Designing a nanobody against an SRPBCC family protein

The target is an SRPBCC family protein from Planctomycetota, possibly a single domain of it.

Target sequence: MKFVSGNIEVYRDMHVSCETVWNVITDTKRWIEWGPSIIAVDCKDRYIRKGVRGRVQTALGLWVHYEITGFDEGRYWSWRIFGIHATGHRIEQQEGDKCRLIFEMPLFAAPYAVVCKTALKRIAQIVEKRDIL

Starting nanobody, numbered sequentially along the chain: DVQLVESGGGVVQPGGSLRLSCVASGYSVSLLLMGWYRQAPGKEREKVAHITFFGITVYADSAKGRFTISRDESKNTVYLQMNSLRPEDTAAYYCRAYSPEYSKSYWGQGTLVTVSS

Co-folded model of the target and the binder:
Amino acid sequence: MKFVSGNIEVYRDMHVSCETVWNVITDTKRWIEWGPSIIAVDCKDRYIRKGVRGRVQTALGLWVHYEITGFDEGRYWSWRIFGIHATGHRIEQQEGDKCRLIFEMPLFAAPYAVVCKTALKRIAQIVEKRDIL
Amino acid sequence: DVQLVESGGGVVQPGGSLRLSCVASGYSVSLLLMGWYRQAPGKEREKVAHITFFGITVYADSAKGRFTISRDESKNTVYLQMNSLRPEDTAAYYCRAYSPEYSKSYWGQGTLVTVSS
């Protein structure tokens, strides 16, 4: 965990292309696989882009509305949930054919870093996982 | 291991108010998704309200405008302020916590709210 200009950042390096990571994190059908607090997604657009709106169902069974507020294709996206700035998600190419996925959050939400680390671990399992026969 | 203890239930006249408390131990409320449920006799348990890590509050339609969920991290406690109470609000009220880290829910024992006309 580190502070970067008023934000908390957590990251994980993944032994896959950044394109692979990007395709997983922008695919709303995949969010329930890696979002620890999400059990369902209601969104007309499968893949996010700036201004996409939808709802996520929390693990407690109630729906919250979101909007994608930042979106830089192949590099970064962020969202608001009920108008509150939530997480940002950035990818950075690393040496050795690795992709660094960075989650950033506001300082007031620093305890949420634990949840973000869990999400990063799950995303790594998805993108590095081979089919099990 | 997370333990939840509710308090603040009681008997109140219609139009009255009550504040329920849910004290958590064994884990920080800042790391939990916290909410309130209720169950009236002979009915299914229903969602009332929850509060997320970012402080976003979400309410069932039956609670909107009358109930407020809040969190006090210094006391490791979540509250449900219930105003304009009606006889149909009579129920056992349960605190629930969900830990994304362990993918596990925890329930309190409940506190009884009776709104008598």
């Amino acid at each position: 965990m580190k502070f970067v200009s008023g934000n908390i950042e957590v990251y994980r390096d993944m032994h896959v292309s950044c394109e692979t990571v990007w395709n997983v994190i922008t695919d709303t059908k995949r969010w329930i696989e890696w979002g620890p607090s999400i059990i369902a997604v209601d969104c007309k657009d499968r893949y996010i882009r700036k201004g996409v709106r939808g709802r996520v169902q929390t693990a407690l069974g109630l729906w919250v509305h979101y909007e994608i507020t930042g979106f830089d294709e192949g590099r970064y996206w962020s969202w608001r949930i009920f108008g509150i700035h939530a997480t940002g998600h950035r990818i950075e190419q690393q040496e050795g054919d690795k992709c660094r996925l960075i989650f950033e959050m506001p300082l007031f939400a620093a305890p949420y870093a634990v949840v973000c680390k869990t999400a990063l671990k799950r995303i790594a399992q998805i993108v590095e996982k081979r089919d099990i026969l | 291991d997370v333990q939840l203890v509710e308090s603040g239930g009681g008997v109140v006249q219609p139009g009255g108010s009550l504040r329920l408390s849910c004290v958590a131990s064994g884990y920080s409320v800042s790391l939990l998704l916290m909410g309130w449920y209720r169950q009236a006799p002979g009915k299914e348990r229903e969602k009332v309200a929850h509060i997320t890590f970012f402080g976003i509050t979400v309410y069932a339609d039956s609670a909107k405008g009358r109930f407020t969920i809040s969190r006090d991290e210094s006391k490791n406690t979540v509250y449900l302020q219930m105003n304009s109470l009606r006889p149909e609000d009579t129920a056992a009220y349960y605190c629930r916590a969900y830990s994304p880290e362990y993918s596990k829910s925890y329930w309190g024992q409940g506190t009884l709210v009776t709104v008598s006309s």

All structures and binding effects described here are inferred by computation, not observed in experiments.

The first step swaps binder Leu33 to Phe and Ile56 to Val. Leu33, in CDR1, touches target Ala59 and Leu60, while Ile56, in CDR2, rests against target Ile81, Phe82 and Ile84. The pair is predicted to weaken binding, and no reliable pose emerges. The ring may crowd its site, or the shorter valine may leave a gap.

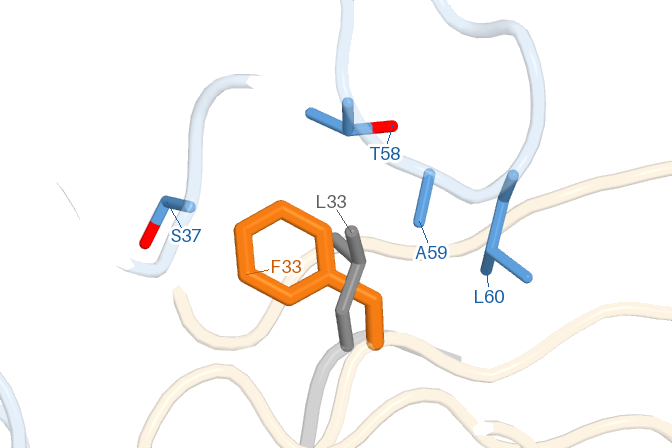
Leu33 to Phe near target Ala59 and Leu60, with the old side chain gray, the new one orange and target residues blue. Throughout, dashed lines are the polar contacts of just the one model drawn; only those that persist from model to model count as bonds in the text.

Step two changes Phe53 to Tyr in CDR2, where the ring lies against Tyr112 and Val115 of a target helix. Predicted binding is weaker, and the placement becomes uncertain. Only a hydroxyl is added, so the site may lack room or a partner for it.

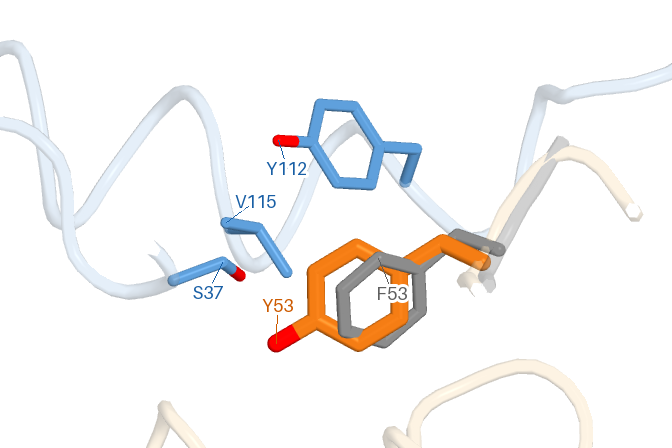
Phe53 to Tyr, overlaid on the earlier pose, near target Tyr112 and Val115.

Step three pairs Leu33 to Ile with Gly35 to Leu in CDR1. Leu33 meets target Ala59 and Leu60, and Gly35 just grazes Leu60. The modelled interaction gets weaker, with no dependable pose. Altered branching or added bulk could obstruct the target loop.

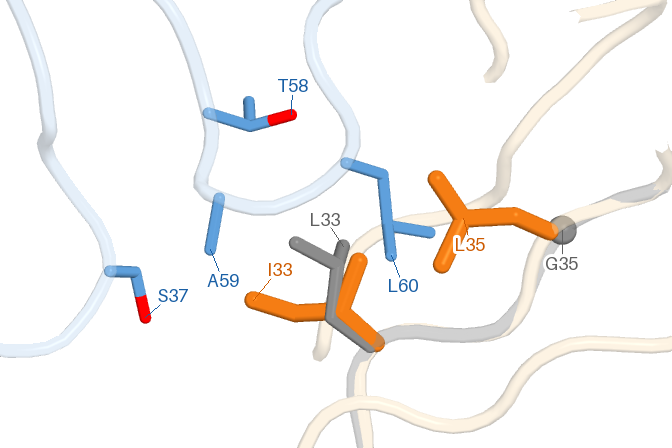
Leu33 to Ile and Gly35 to Leu, overlaid on the earlier pose, near target Ala59 and Leu60.

Step four swaps Phe53 to Asn, replacing the ring that contacts target Tyr112 and Val115. This is predicted to impair binding, and the binder's position is unresolved. A small polar amide probably covers this hydrophobic surface poorly.

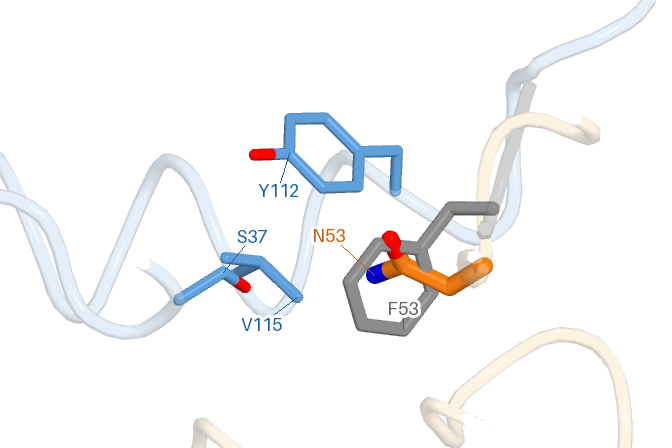
Phe53 to Asn, overlaid on the earlier pose, near target Tyr112 and Val115.

Step five combines Phe53 to Tyr, beside target Tyr112 and Val115, with Ser103 to Leu in CDR3. The serine hydrogen-bonds to target Arg122. The variant is predicted to bind worse and has no trustworthy pose. Tyr53 is already unfavorable alone, so the effect of Leu103 remains unclear.

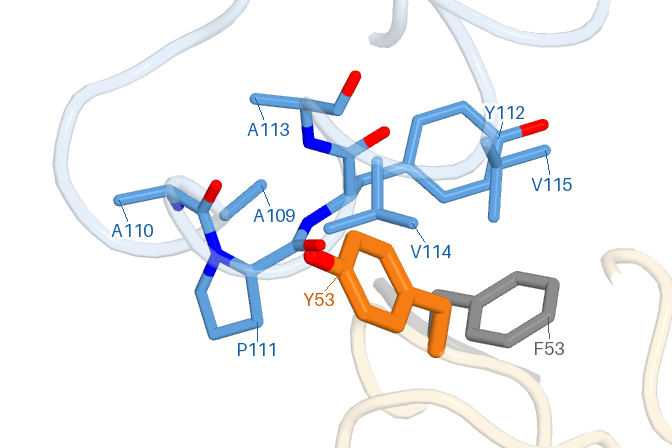
Phe53 to Tyr, overlaid on the earlier pose, near target Pro111, Tyr112 and Val115.

Step six changes Pro100 to Gly in CDR3, where proline touches target Pro36 and Val115. Predicted binding is weaker, with the docking left in doubt. Glycine offers no side chain for packing and may loosen the loop.

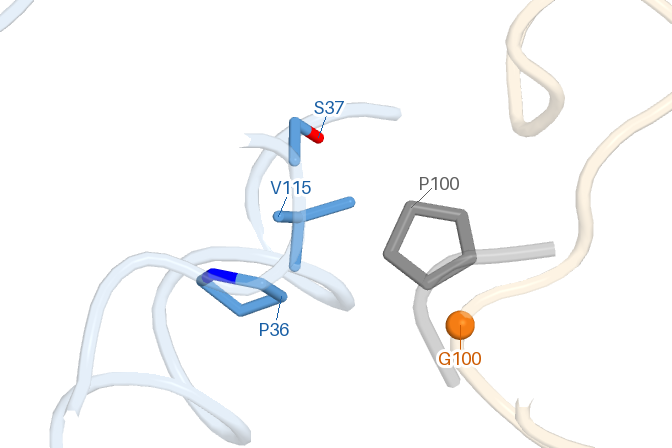
Pro100 to Gly, overlaid on the earlier pose, near target Pro36 and Val115.

Step seven makes two CDR2 swaps, His50 to Ser and Val58 to Leu. His50 contacts target Thr58, Leu60 and Leu62, and binder Val58 contacts target Leu62 and Val64. Together they are predicted to strengthen binding, and this design becomes the current lead. Ser50 touches only Leu60, while Leu58 keeps the valine's partners. Serine may relieve crowding and leucine may fill the hydrophobic strand surface more fully, but neither can be credited separately.

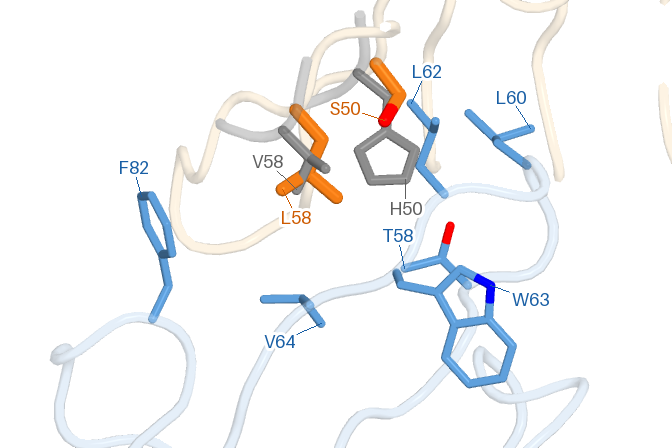
His50 to Ser and Val58 to Leu near target Thr58, Leu60, Leu62 and Val64.

Step eight swaps the new Leu58 to Tyr, at its contact with target Leu62 and Val64. The modelled interaction gets much weaker than the current lead's, and no pose is convincing. A site that accommodates valine and leucine may not fit a long, rigid ring with a polar tip.

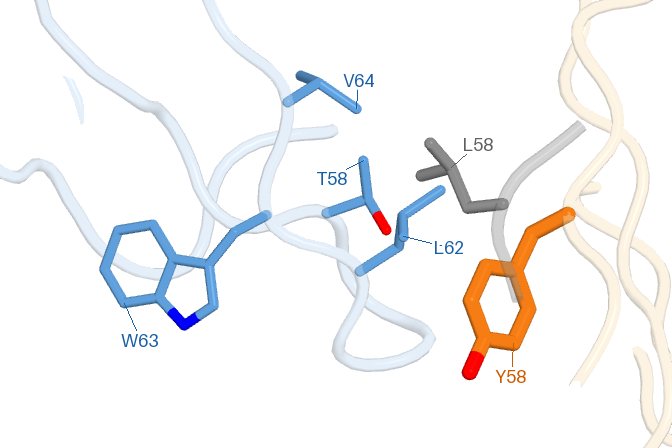
Leu58 to Tyr near target Leu62 and Val64.

Step nine joins Ser30 to Asp in CDR1 with Phe53 to Leu. Ser30 touches target Pro111, and Phe53 touches Tyr112 and Val115 on the same helix. The design is predicted to bind far worse and cannot be placed reliably. A negative charge beside a nonpolar surface, the loss of aromatic packing, or both could be responsible.

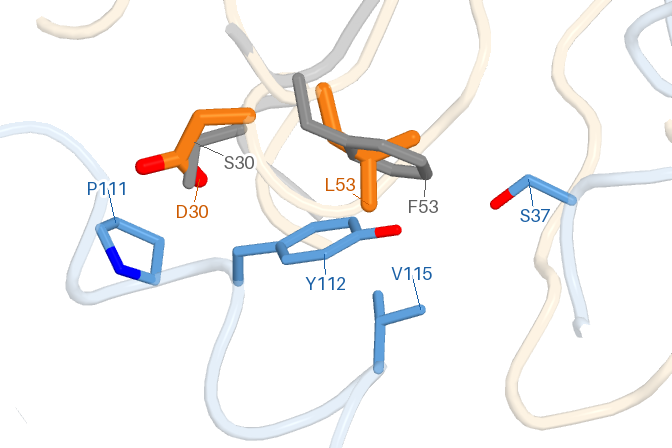
Ser30 to Asp and Phe53 to Leu, overlaid on the earlier pose, near target Pro111, Tyr112 and Val115.

Step ten changes Ser30 to Ile, next to target Pro111, and Glu101 to Tyr in CDR3, next to target Val114. Predicted binding is much weaker, without a settled pose. Both swaps add hydrophobic bulk along the helix, which may not fit, though the contacts do not establish a cause.

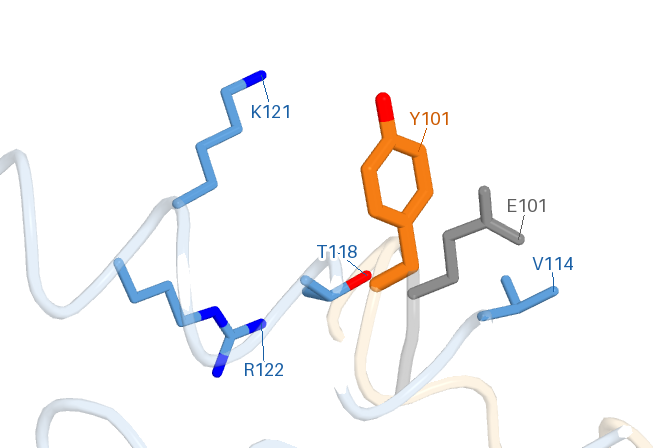
Glu101 to Tyr, overlaid on the earlier pose, near target Val114, Thr118, Lys121 and Arg122.

Step eleven swaps Ser50 to His and Ser103 to Gly. Ser50 touches target Leu60, and Ser103 hydrogen-bonds to target Arg122. This is predicted to impair binding severely, leaving the arrangement uncertain. The restored histidine may crowd the site, and glycine lacks serine's hydroxyl, but their effects cannot be separated.

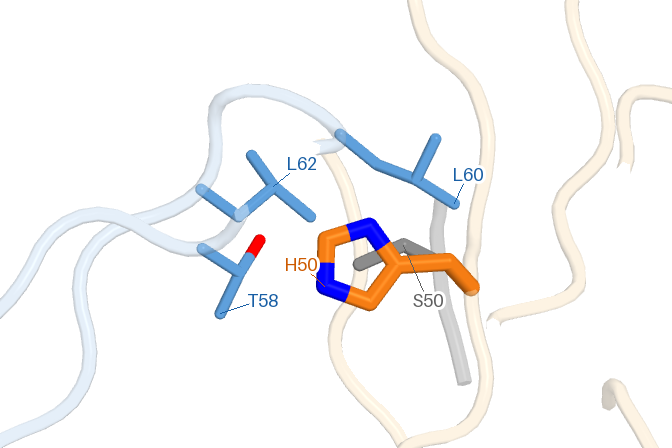
Ser50 to His near target Thr58, Leu60 and Leu62.

Step twelve tries Pro100 to Val. In the current lead, this proline lies against target Pro36 and Val115, and its backbone hydrogen-bonds to target Arg122. The modelled interaction gets weaker. Valine keeps the packing partners and reaches target Thr118, but the hydrogen bond disappears and binder Phe54 loses touch with target Phe108. The branched side chain may shift the fit, so a new contact need not be a gain.

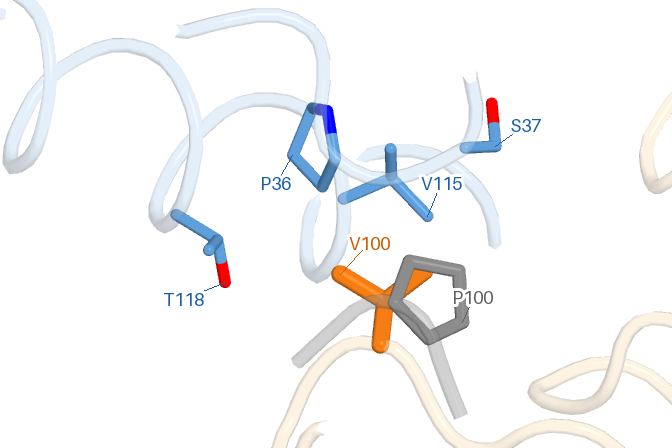
Pro100 to Val near target Pro36, Val115 and Thr118.

Step thirteen pairs Ser30 to Lys, beside target Pro111, with Pro100 to Ala, beside target Pro36, Val115 and Arg122. Predicted binding is essentially unchanged, and the current lead stays. Lys30 still touches Pro111, and Ala100 holds Pro36 and Val115 without the backbone bond to Arg122. Compact packing may matter more than that bond, although the two swaps could offset each other.

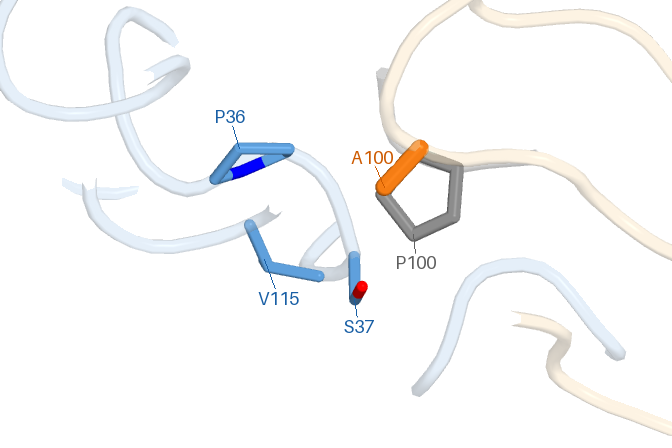
Pro100 to Ala near target Pro36 and Val115.

Step fourteen changes Phe54 to Asn and Ile56 to Asp in CDR2. Phe54 nestles among target Ala86, Pro106, Phe108, Ala109 and Tyr112, and Ile56 meets target Ile81, Phe82 and Ile84. The variant is predicted to bind far worse, and no credible pose is found. Polar and charged groups probably give up water here with little to compensate.

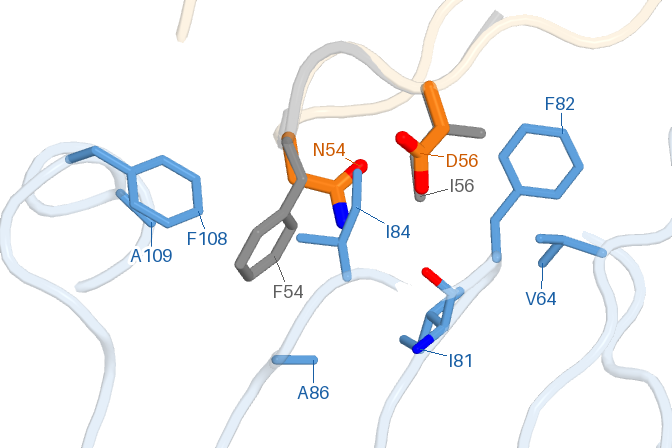
Phe54 to Asn and Ile56 to Asp, overlaid on the earlier pose, near target Ile81, Phe82, Ile84 and Phe108.

Step fifteen swaps Arg96 to Val in CDR3, where the arginine lies against target Leu60. This is predicted to improve binding, and Val96 joins Ser50 and Leu58 in the current lead. Valine retains the Leu60 contact, although binder Lys47 loses a hydrogen bond to the backbone of target Gly61. A compact nonpolar group likely suits the leucine better than a long, charged one.

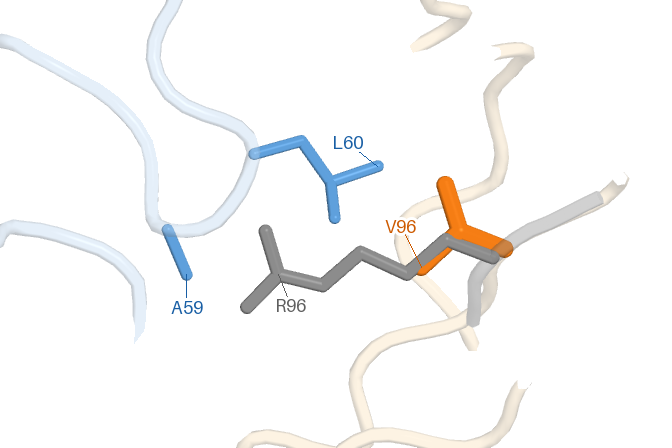
Arg96 to Val near target Ala59 and Leu60.

Step sixteen combines Leu33 to Phe with Ser50 to His. Leu33 now touches target Thr58, Ala59 and Leu60, and Ser50 also touches Leu60. The modelled interaction gets much weaker, and the pose is unreliable. Either ring may crowd this loop, but neither swap is tested alone.

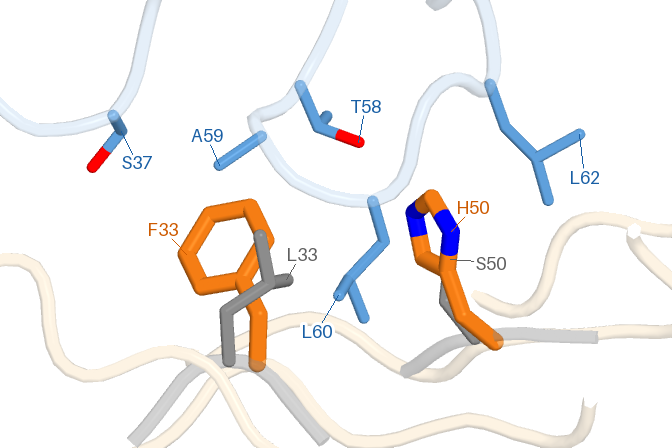
Leu33 to Phe and Ser50 to His near target Thr58, Ala59, Leu60 and Leu62.

Step seventeen changes Thr52 to Glu in CDR2, where threonine makes no consistent contact with the target. Predicted binding is stronger, and the swap is kept. Glu52 lies against target Thr58 and hydrogen-bonds to it. The longer side chain apparently reaches a polar partner that threonine could not.

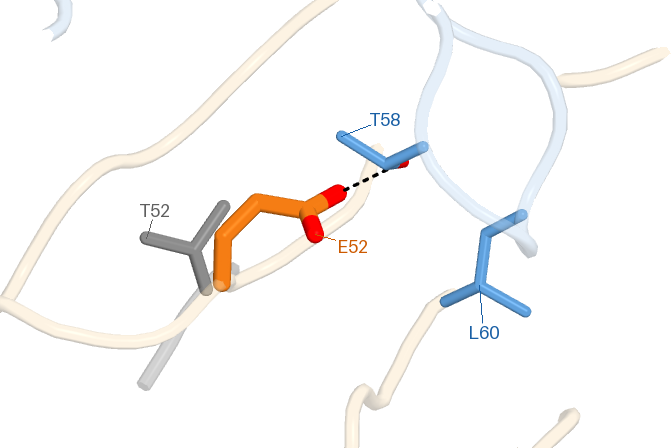
Thr52 to Glu near target Thr58 and Leu60.

The best design overall carries His50 to Ser, Thr52 to Glu, Val58 to Leu and Arg96 to Val. It is predicted to bind far better than the starting nanobody, and its interface is modelled with confidence.

Final sequence: DVQLVESGGGVVQPGGSLRLSCVASGYSVSLLLMGWYRQAPGKEREKVASIEFFGITLYADSAKGRFTISRDESKNTVYLQMNSLRPEDTAAYYCVAYSPEYSKSYWGQGTLVTVSS

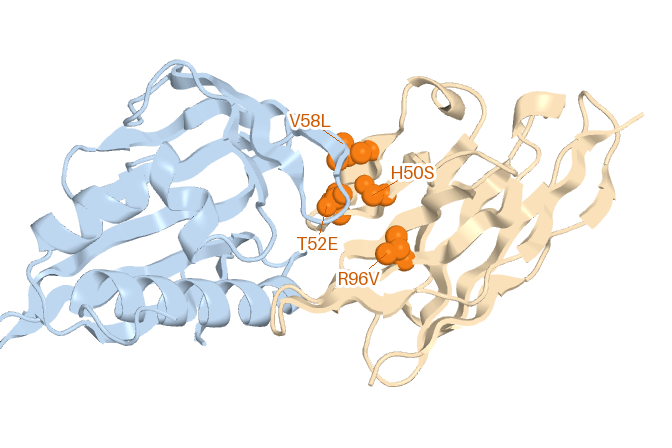
The final complex, with the target pale blue, the binder pale orange and the side chains that differ from the start as orange spheres.

The predictions favor a mostly hydrophobic, closely fitted interface. Binder Phe53 covers target Tyr112 and Val115, Phe54 sits by Phe108 and its neighbors, Ile56 meets Ile81, Phe82 and Ile84, and Leu58 covers Leu62 and Val64. Around target Leu60, the favored binder set is Leu33, a small Ser50 and a nonpolar Val96. Position 100 appears to suit a compact residue, proline or perhaps alanine.

The favored polar groups have specific partners: binder Glu52 bonds to target Thr58, Ser103 to Arg122, and framework Tyr37 to the backbone of Leu60, though only Glu52 is tested alone. The predictions argue against tyrosine or asparagine at binder position 53, tyrosine at 58, and glycine or valine at 100. Less directly, since these swaps come in pairs, they discourage extra bulk at 33, 35 and 50 and polar replacements at 54 and 56.